Substitutions in a minibinder against acylphosphatase

The target was acylphosphatase from unclassified candidate division Zixibacteria.

Target sequence: MAGRKGLHIVVWGVVQGVGFRWFVWRTANRFDLKGYVRNRFDGGVETYAEGDESALQEFLEEIRIGPRSAHISRVDINWVEYNGKYTEFRIEP

Starting binder: SPEERRALEAGLRAHVERAYRAFVRNVEEAAEYEAEQGRPPDEAVSESLKGDFRFNIETYIRQVMGITDPDEIRAYKDQYRRDFAGV

Backbone model:
């Protein structure tokens, strides 16, 4: 509760079909974060994660690296209030 | 040339084998995590992994092998998906 935040990230580049959503799902679960990851129609990958602020900072640094097959050209980051309505980290197919 | 075709197809087989091993490993890791959390397997996780596997193979066919004919791409995809089903 105290120290909890939300983090909304969109990445662009060669990021779809390269295991990015799986990378995000695994990373979020490793840091005990809740939220979602999905492919966007514009070719980006979007994720929202919420939880401990320091865990979110580590999550962000992992997302900036991405999986080996990805090539990230742009990262948009927005820190927001903790939502609290996610009970798990979801991956959209 | 027939020799060049054989080399390209051998490259595709090797790529599919590596991609399939990675796919299986990721499915097993997800299942282990879900079991540790007391959760049933999540179909959305497995479907996203399958989607990435299929997209990865298609990208190799298009960009590494240089094949642009949709019917030919589909034939290669179908062949290699069948070859690795149940492995």
């Amino acid at each position: 509760m105290a120290g909890r935040k939300g983090l909304h990230i969109v990445v662009w580049g060669v990021v779809q079909g390269v295991g990015f959503r799986w990378f995000v799902w695994r990373t979020a679960n490793r840091f005990d974060l809740k939220g979602y990851v999905r492919n966007r129609f514009d070719g980006g990958v979007e994720t929202y994660a919420e939880g401990d602020e320091s865990a979110l900072q580590e999550f962000l640094e992992e997302i900036r690296i991405g999986p080996r097959s990805a090539h990230i050209s742009r990262v948009d980051i927005n820190w927001v209030e903790y939502n609290g309505k996610y009970t798990e980290f979801r991956i959209e197919p | 040339s027939p020799e060049e075709r054989r080399a390209l197809e051998a490259g595709l087989r090797a790529h599919v084998e590596r991609a399939y091993r990675a796919f299986v490993r990721n499915v097993e890791e997800a299942a282990e995590y879900e079991a540790e959390q007391g959760r049933p397997p999540d179909e959305a996780v497995s479907e996203s992994l399958k989607g990435d596997f299929r997209f990865n193979i298609e990208t190799y066919i298009r960009q590494v092998m240089g094949i642009t004919d949709p019917d030919e791409i589909r034939a290669y995809k179908d062949q290699y998906r069948r070859d690795f089903a149940g492995v």

All structures and changes in binding described here were computed, and none was checked by experiment.

1. The first candidate combined Y33H and A44D, and its predicted affinity was far lower than the starting binder's. Y33, on helix 1, had packed against target W25 and N29, and A44, on helix 2, against target I91 and P93. The candidate could not be placed reliably. A smaller ring or a charge beside nonpolar residues might each have been responsible.

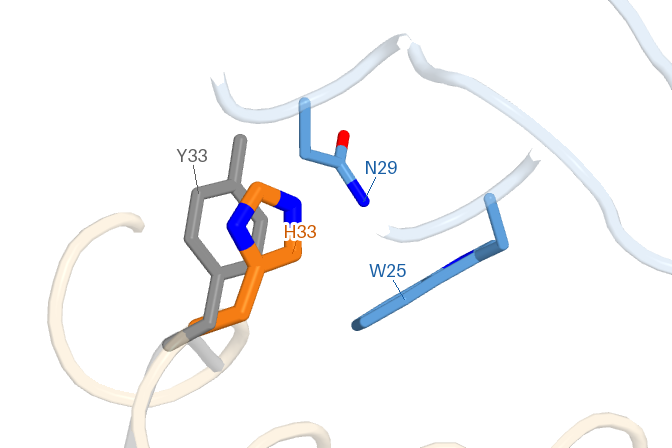
Y33H overlaid on the earlier pose near target W25 and N29, with the old side chain gray, the new one orange and target residues blue. These views use one predicted model apiece and draw its polar contacts as dashes; some don't hold up in repeat predictions, and the text doesn't count them.

2. R39V with D52F also ranked far lower. Binder loop residue R39 had only grazed target N29, whereas D52, on helix 2, had formed a salt bridge with target R21 and a hydrogen bond to the backbone of target G19. Phenylalanine can make neither bond, a plausible reason why no dependable pose emerged, although R39V may have contributed.

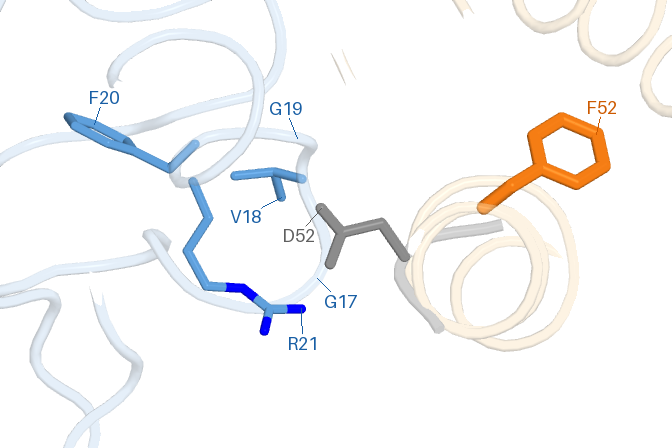
D52F overlaid on the earlier pose, with target G17 through R21.

3. N26L was predicted to be strongly beneficial and became the incumbent. On helix 1, asparagine had packed against target W22 and hydrogen bonded to it, while leucine only brushed target V18, G19 and W22. Binder Y33 gave up target N29 but gained W22 and R26, and binder R39 settled against target W25. A nonpolar side chain may have suited this hydrophobic patch and let neighboring residues seat better.

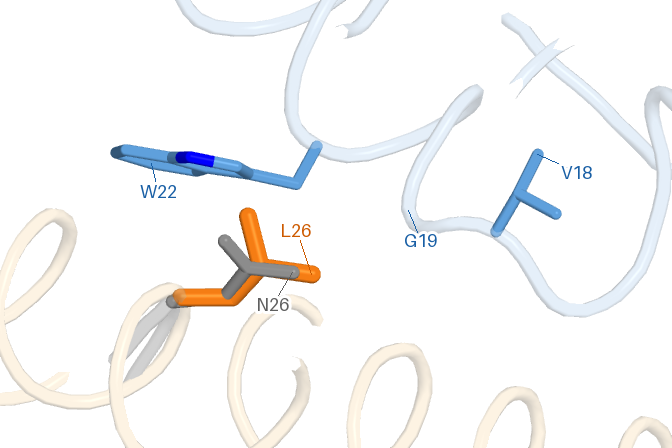
N26L near target V18, G19 and W22, with the old binder overlaid on the new pose.

4. G51E was predicted to be neutral, so the incumbent stayed. The helix 2 glycine had made no lasting contact, and glutamate added a salt bridge to target R21. That arginine was already paired with binder D52, so a second acidic partner may have added little.

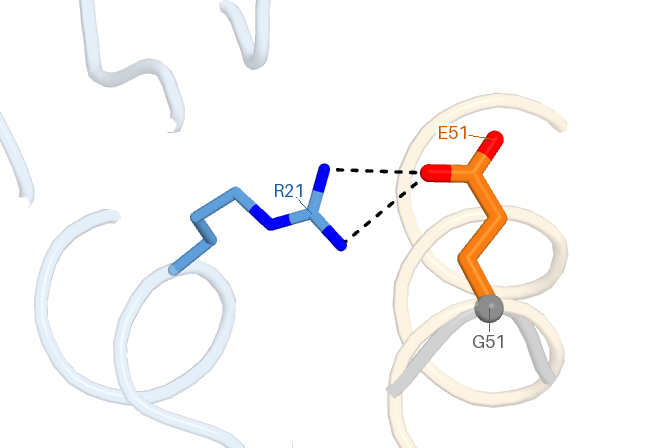
G51E with target R21.

5. A44F came out behind in the prediction. Alanine had lightly touched target I91, and the much larger phenylalanine made only glancing contact with target R90 and I91. The ring apparently found no pocket to fill at this edge of the site.

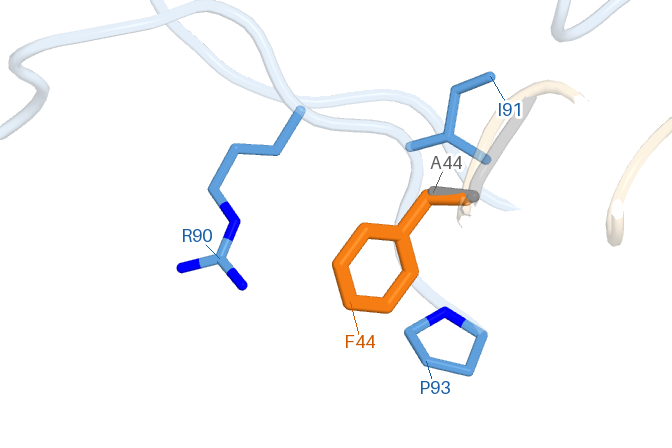
A44F with target R90, I91 and P93.

6. With S48D, the binder was much less likely to bind, by the model. The helix 2 serine had packed on target I91 and made a hydrogen bond involving backbone with target R21. Aspartate replaced these with a salt bridge to R21. Binder R39 and V45 also lost target W25, and binder D52 lost its bond to the target G17 backbone. The charge probably disturbed a close fit that mattered more than the new ion pair.

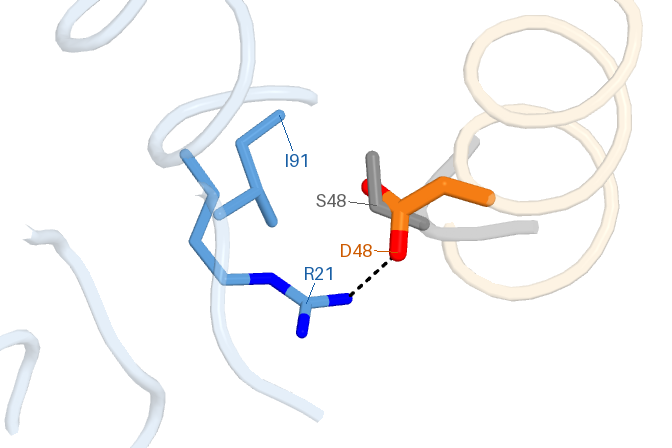
S48D with target R21 and I91.

7. Y33E together with D52S ranked far below the incumbent. Binder Y33 had lain against target W22, W25 and R26, while binder D52 had bonded to target R21 and the backbone of G17 and G19. With both the ring and that carboxylate gone, the model found no convincing pose, and the loss could not be divided between them.

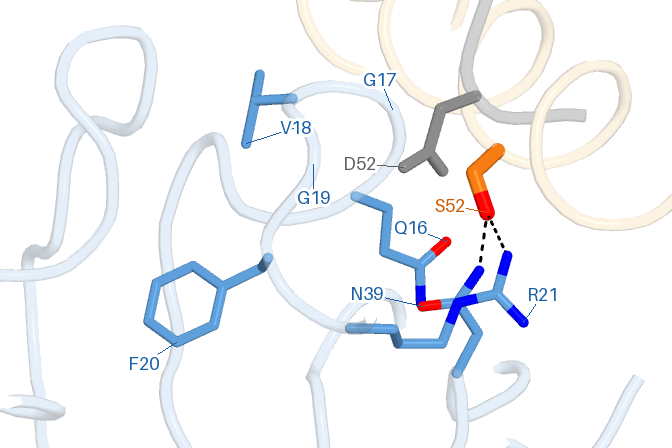
D52S with target Q16 through R21 and N39.

8. D52E alone was predicted to be strongly deleterious. Glutamate kept the charge and added just one methylene, yet the binder no longer had a reliable placement. Aspartate's shorter reach was probably what let it engage target R21 and the G17 and G19 backbone at once.

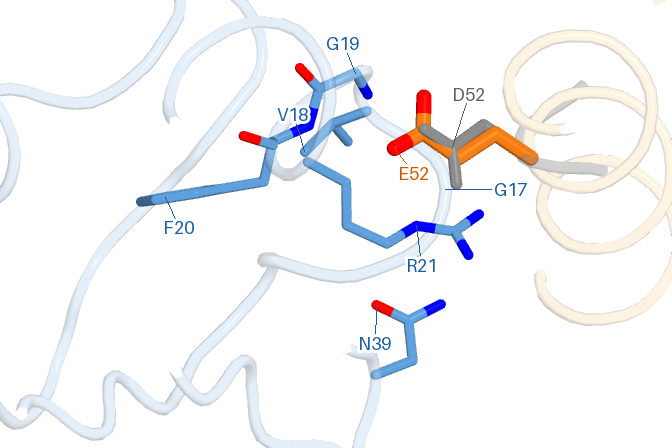
D52E overlaid on the earlier pose, with target G17 through R21 and N39.

9. Predicted affinity fell steeply with N56D. The helix 2 asparagine had just reached target G17, aspartate held no steady contact, and binder R39 lost target W25. These small changes did not readily explain the size of the drop, though a second negative charge one turn from binder D52 may have been unfavorable.

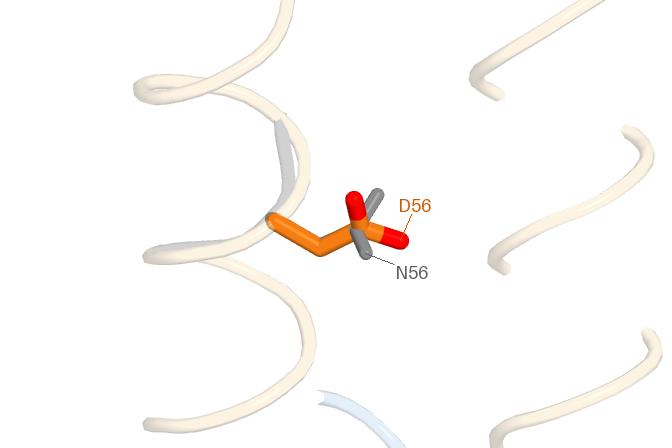
N56D, with the old binder overlaid on the new pose and no target residue near enough to draw.

10. The candidate carrying L26H and A44E came out far behind in the prediction. Histidine packed on target W22 but gave up leucine's light contacts with V18 and G19. Glutamate exchanged alanine's touch on target I91 for a salt bridge with R90. Binder Y33 lost target R26 and binder R39 lost target W25, undoing two gains seen with N26L. Either polar replacement could have unsettled that packing.

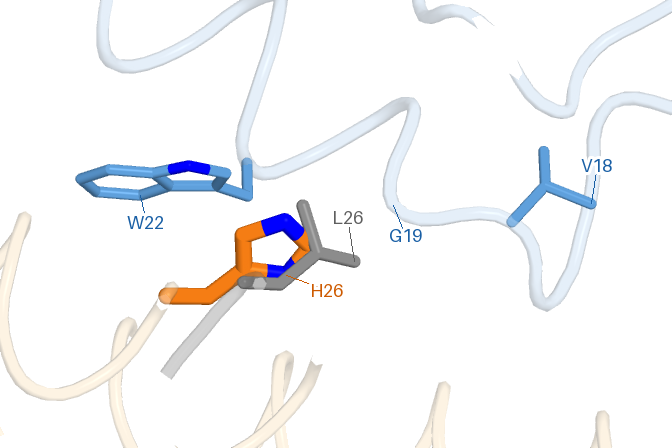
L26H with target V18, G19 and W22.

11. E29G paired with D52E ranked far lower. Binder E29, on helix 1, had formed a salt bridge with target R26, which glycine cannot do, and the candidate had no trustworthy pose. Since D52E alone had behaved the same way, the result said little about E29G.

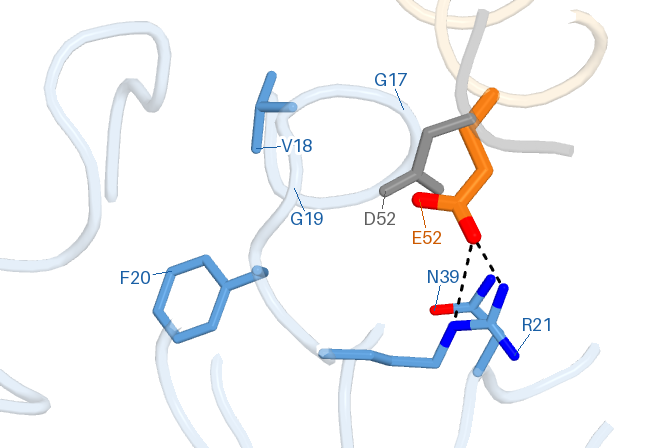
D52E with target G17 through R21 and N39.

12. L49V was predicted to be deleterious. Leucine had packed against target W22 from helix 2, and valine scarcely reached it. The shorter side chain probably left part of the tryptophan poorly covered.

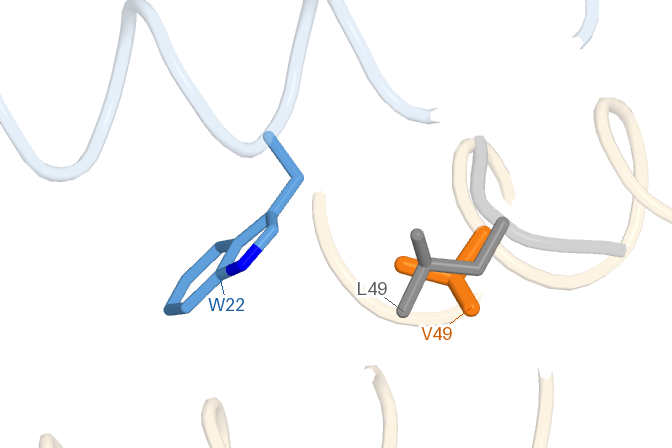
L49V with target W22.

13. Q37E came out ahead in the prediction and joined N26L in the incumbent. Neither glutamine nor glutamate at this helix 1 position made steady contact with the target, so contacts did not explain the gain. Longer-range attraction to the target's arginine-rich surface was one possibility.

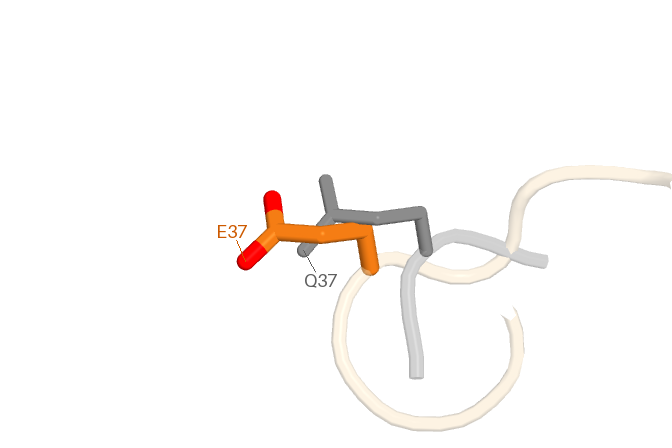
Q37E, with no target residue near enough to draw.

14. For Y33E on its own, predicted affinity was far lower. Tyrosine had been packing on target W22, W25, R26 and R30. Glutamate kept R26 and formed a salt bridge with R30, but lost both tryptophans, and binder E29 lost its salt bridge to target R26. An ion pair was apparently a poor exchange for aromatic packing.

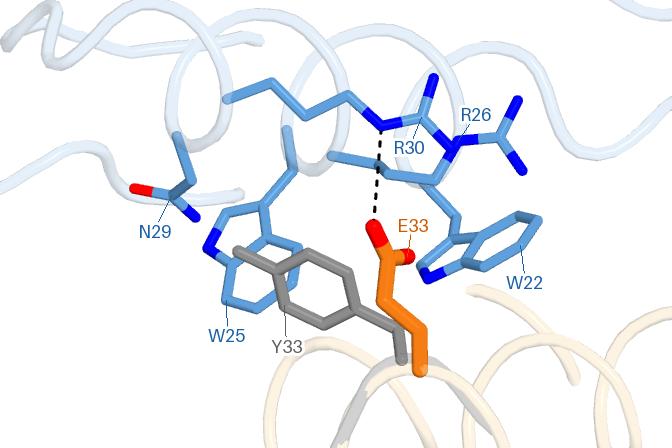
Y33E with target W22, W25, R26, N29 and R30.

15. P70E left the ranking essentially unchanged and was not kept. Neither side chain at this helix 3 position had a stable contact with the target, consistent with the lack of effect.

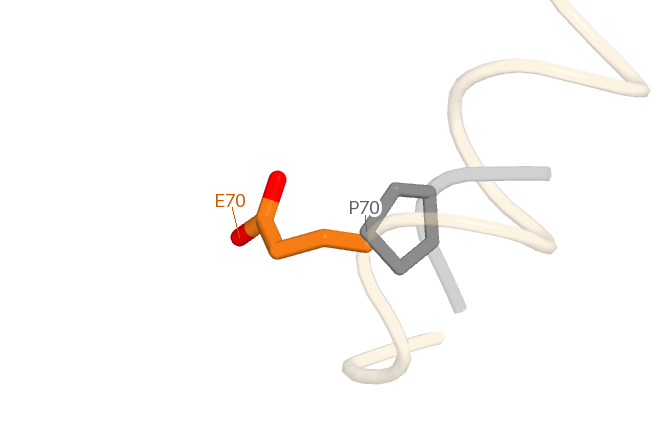
P70E, with no target residue near enough to draw.

16. A22L combined with G51E ranked higher, and both substitutions entered the incumbent. Neither original residue had made steady contact. Leucine, on helix 1, now packed against target S69, binder R25 gained a hydrogen bond to the same serine, and E51 again paired with target R21. G51E had been neutral in an earlier background, which pointed toward the leucine, but A22L was never tested alone.

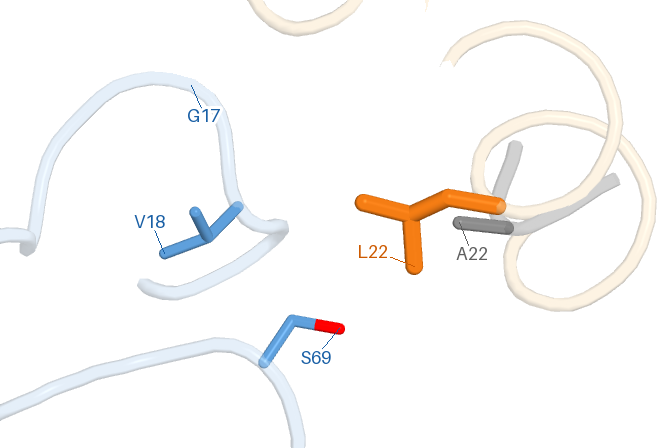
A22L with target G17, V18 and S69.

17. L22H with E29M made the binder far less likely to bind, by the model. Histidine only skimmed target V18 and S69, where leucine had packed on S69. Methionine still lay against target W22 but lacked glutamate's hydrogen bond to it and its salt bridge to target R26. Binder R25 also lost target S69, and binder D42 lost target W25. Either substitution, or both, could have caused the drop.

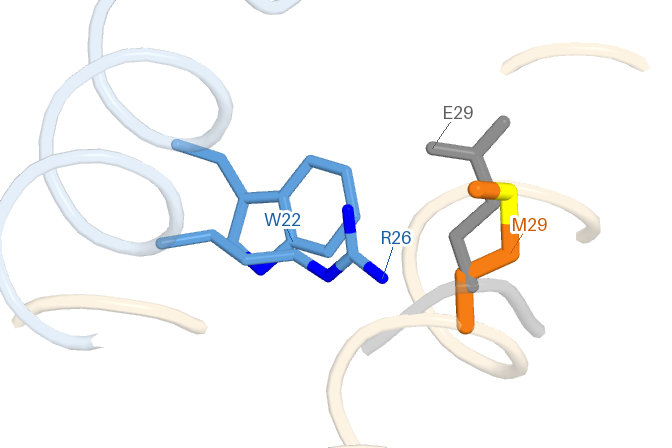
E29M with target W22 and R26.

The best design was candidate 16, which carried A22L, N26L, Q37E and G51E. It ranked far above the starting binder and had a confidently modelled interface.

Final binder: SPEERRALEAGLRAHVERAYRLFVRLVEEAAEYEAEEGRPPDEAVSESLKEDFRFNIETYIRQVMGITDPDEIRAYKDQYRRDFAGV

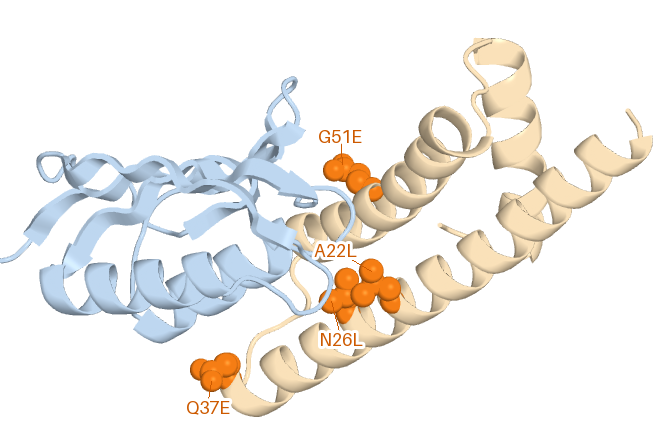
The final complex, with the target pale blue, the binder pale orange and side chains that differ from the start as orange spheres.

The predictions favored a binder that covered target W22 and W25 and anchored itself at the target's G17 to G19 loop and R21. The tryptophans were best served by aromatic Y33 and the full length of L49, with binder A30 and V45 packing alongside and leucine preferred to asparagine at binder position 26. The anchor called for aspartate at binder position 52, where even glutamate was strongly disfavored. Beside it, binder F55 packed on target Q16 and G17, and neutral N56 was preferred to aspartate.

Near target I91, the predictions favored the small, uncharged binder residues A44 and S48. Binder E29 paired with target R26, though its value was never isolated. L22 against target S69 and E51 against target R21 were favored as a pair, and E37 was favored without direct contact.

The changes to avoid, by the model, were extra bulk at binder position 44, a shorter side chain at 49, a longer one at 52, and acids at 33, 48 or 56. Despite the target's many arginines, every candidate that gained a salt bridge while losing existing packing ranked lower.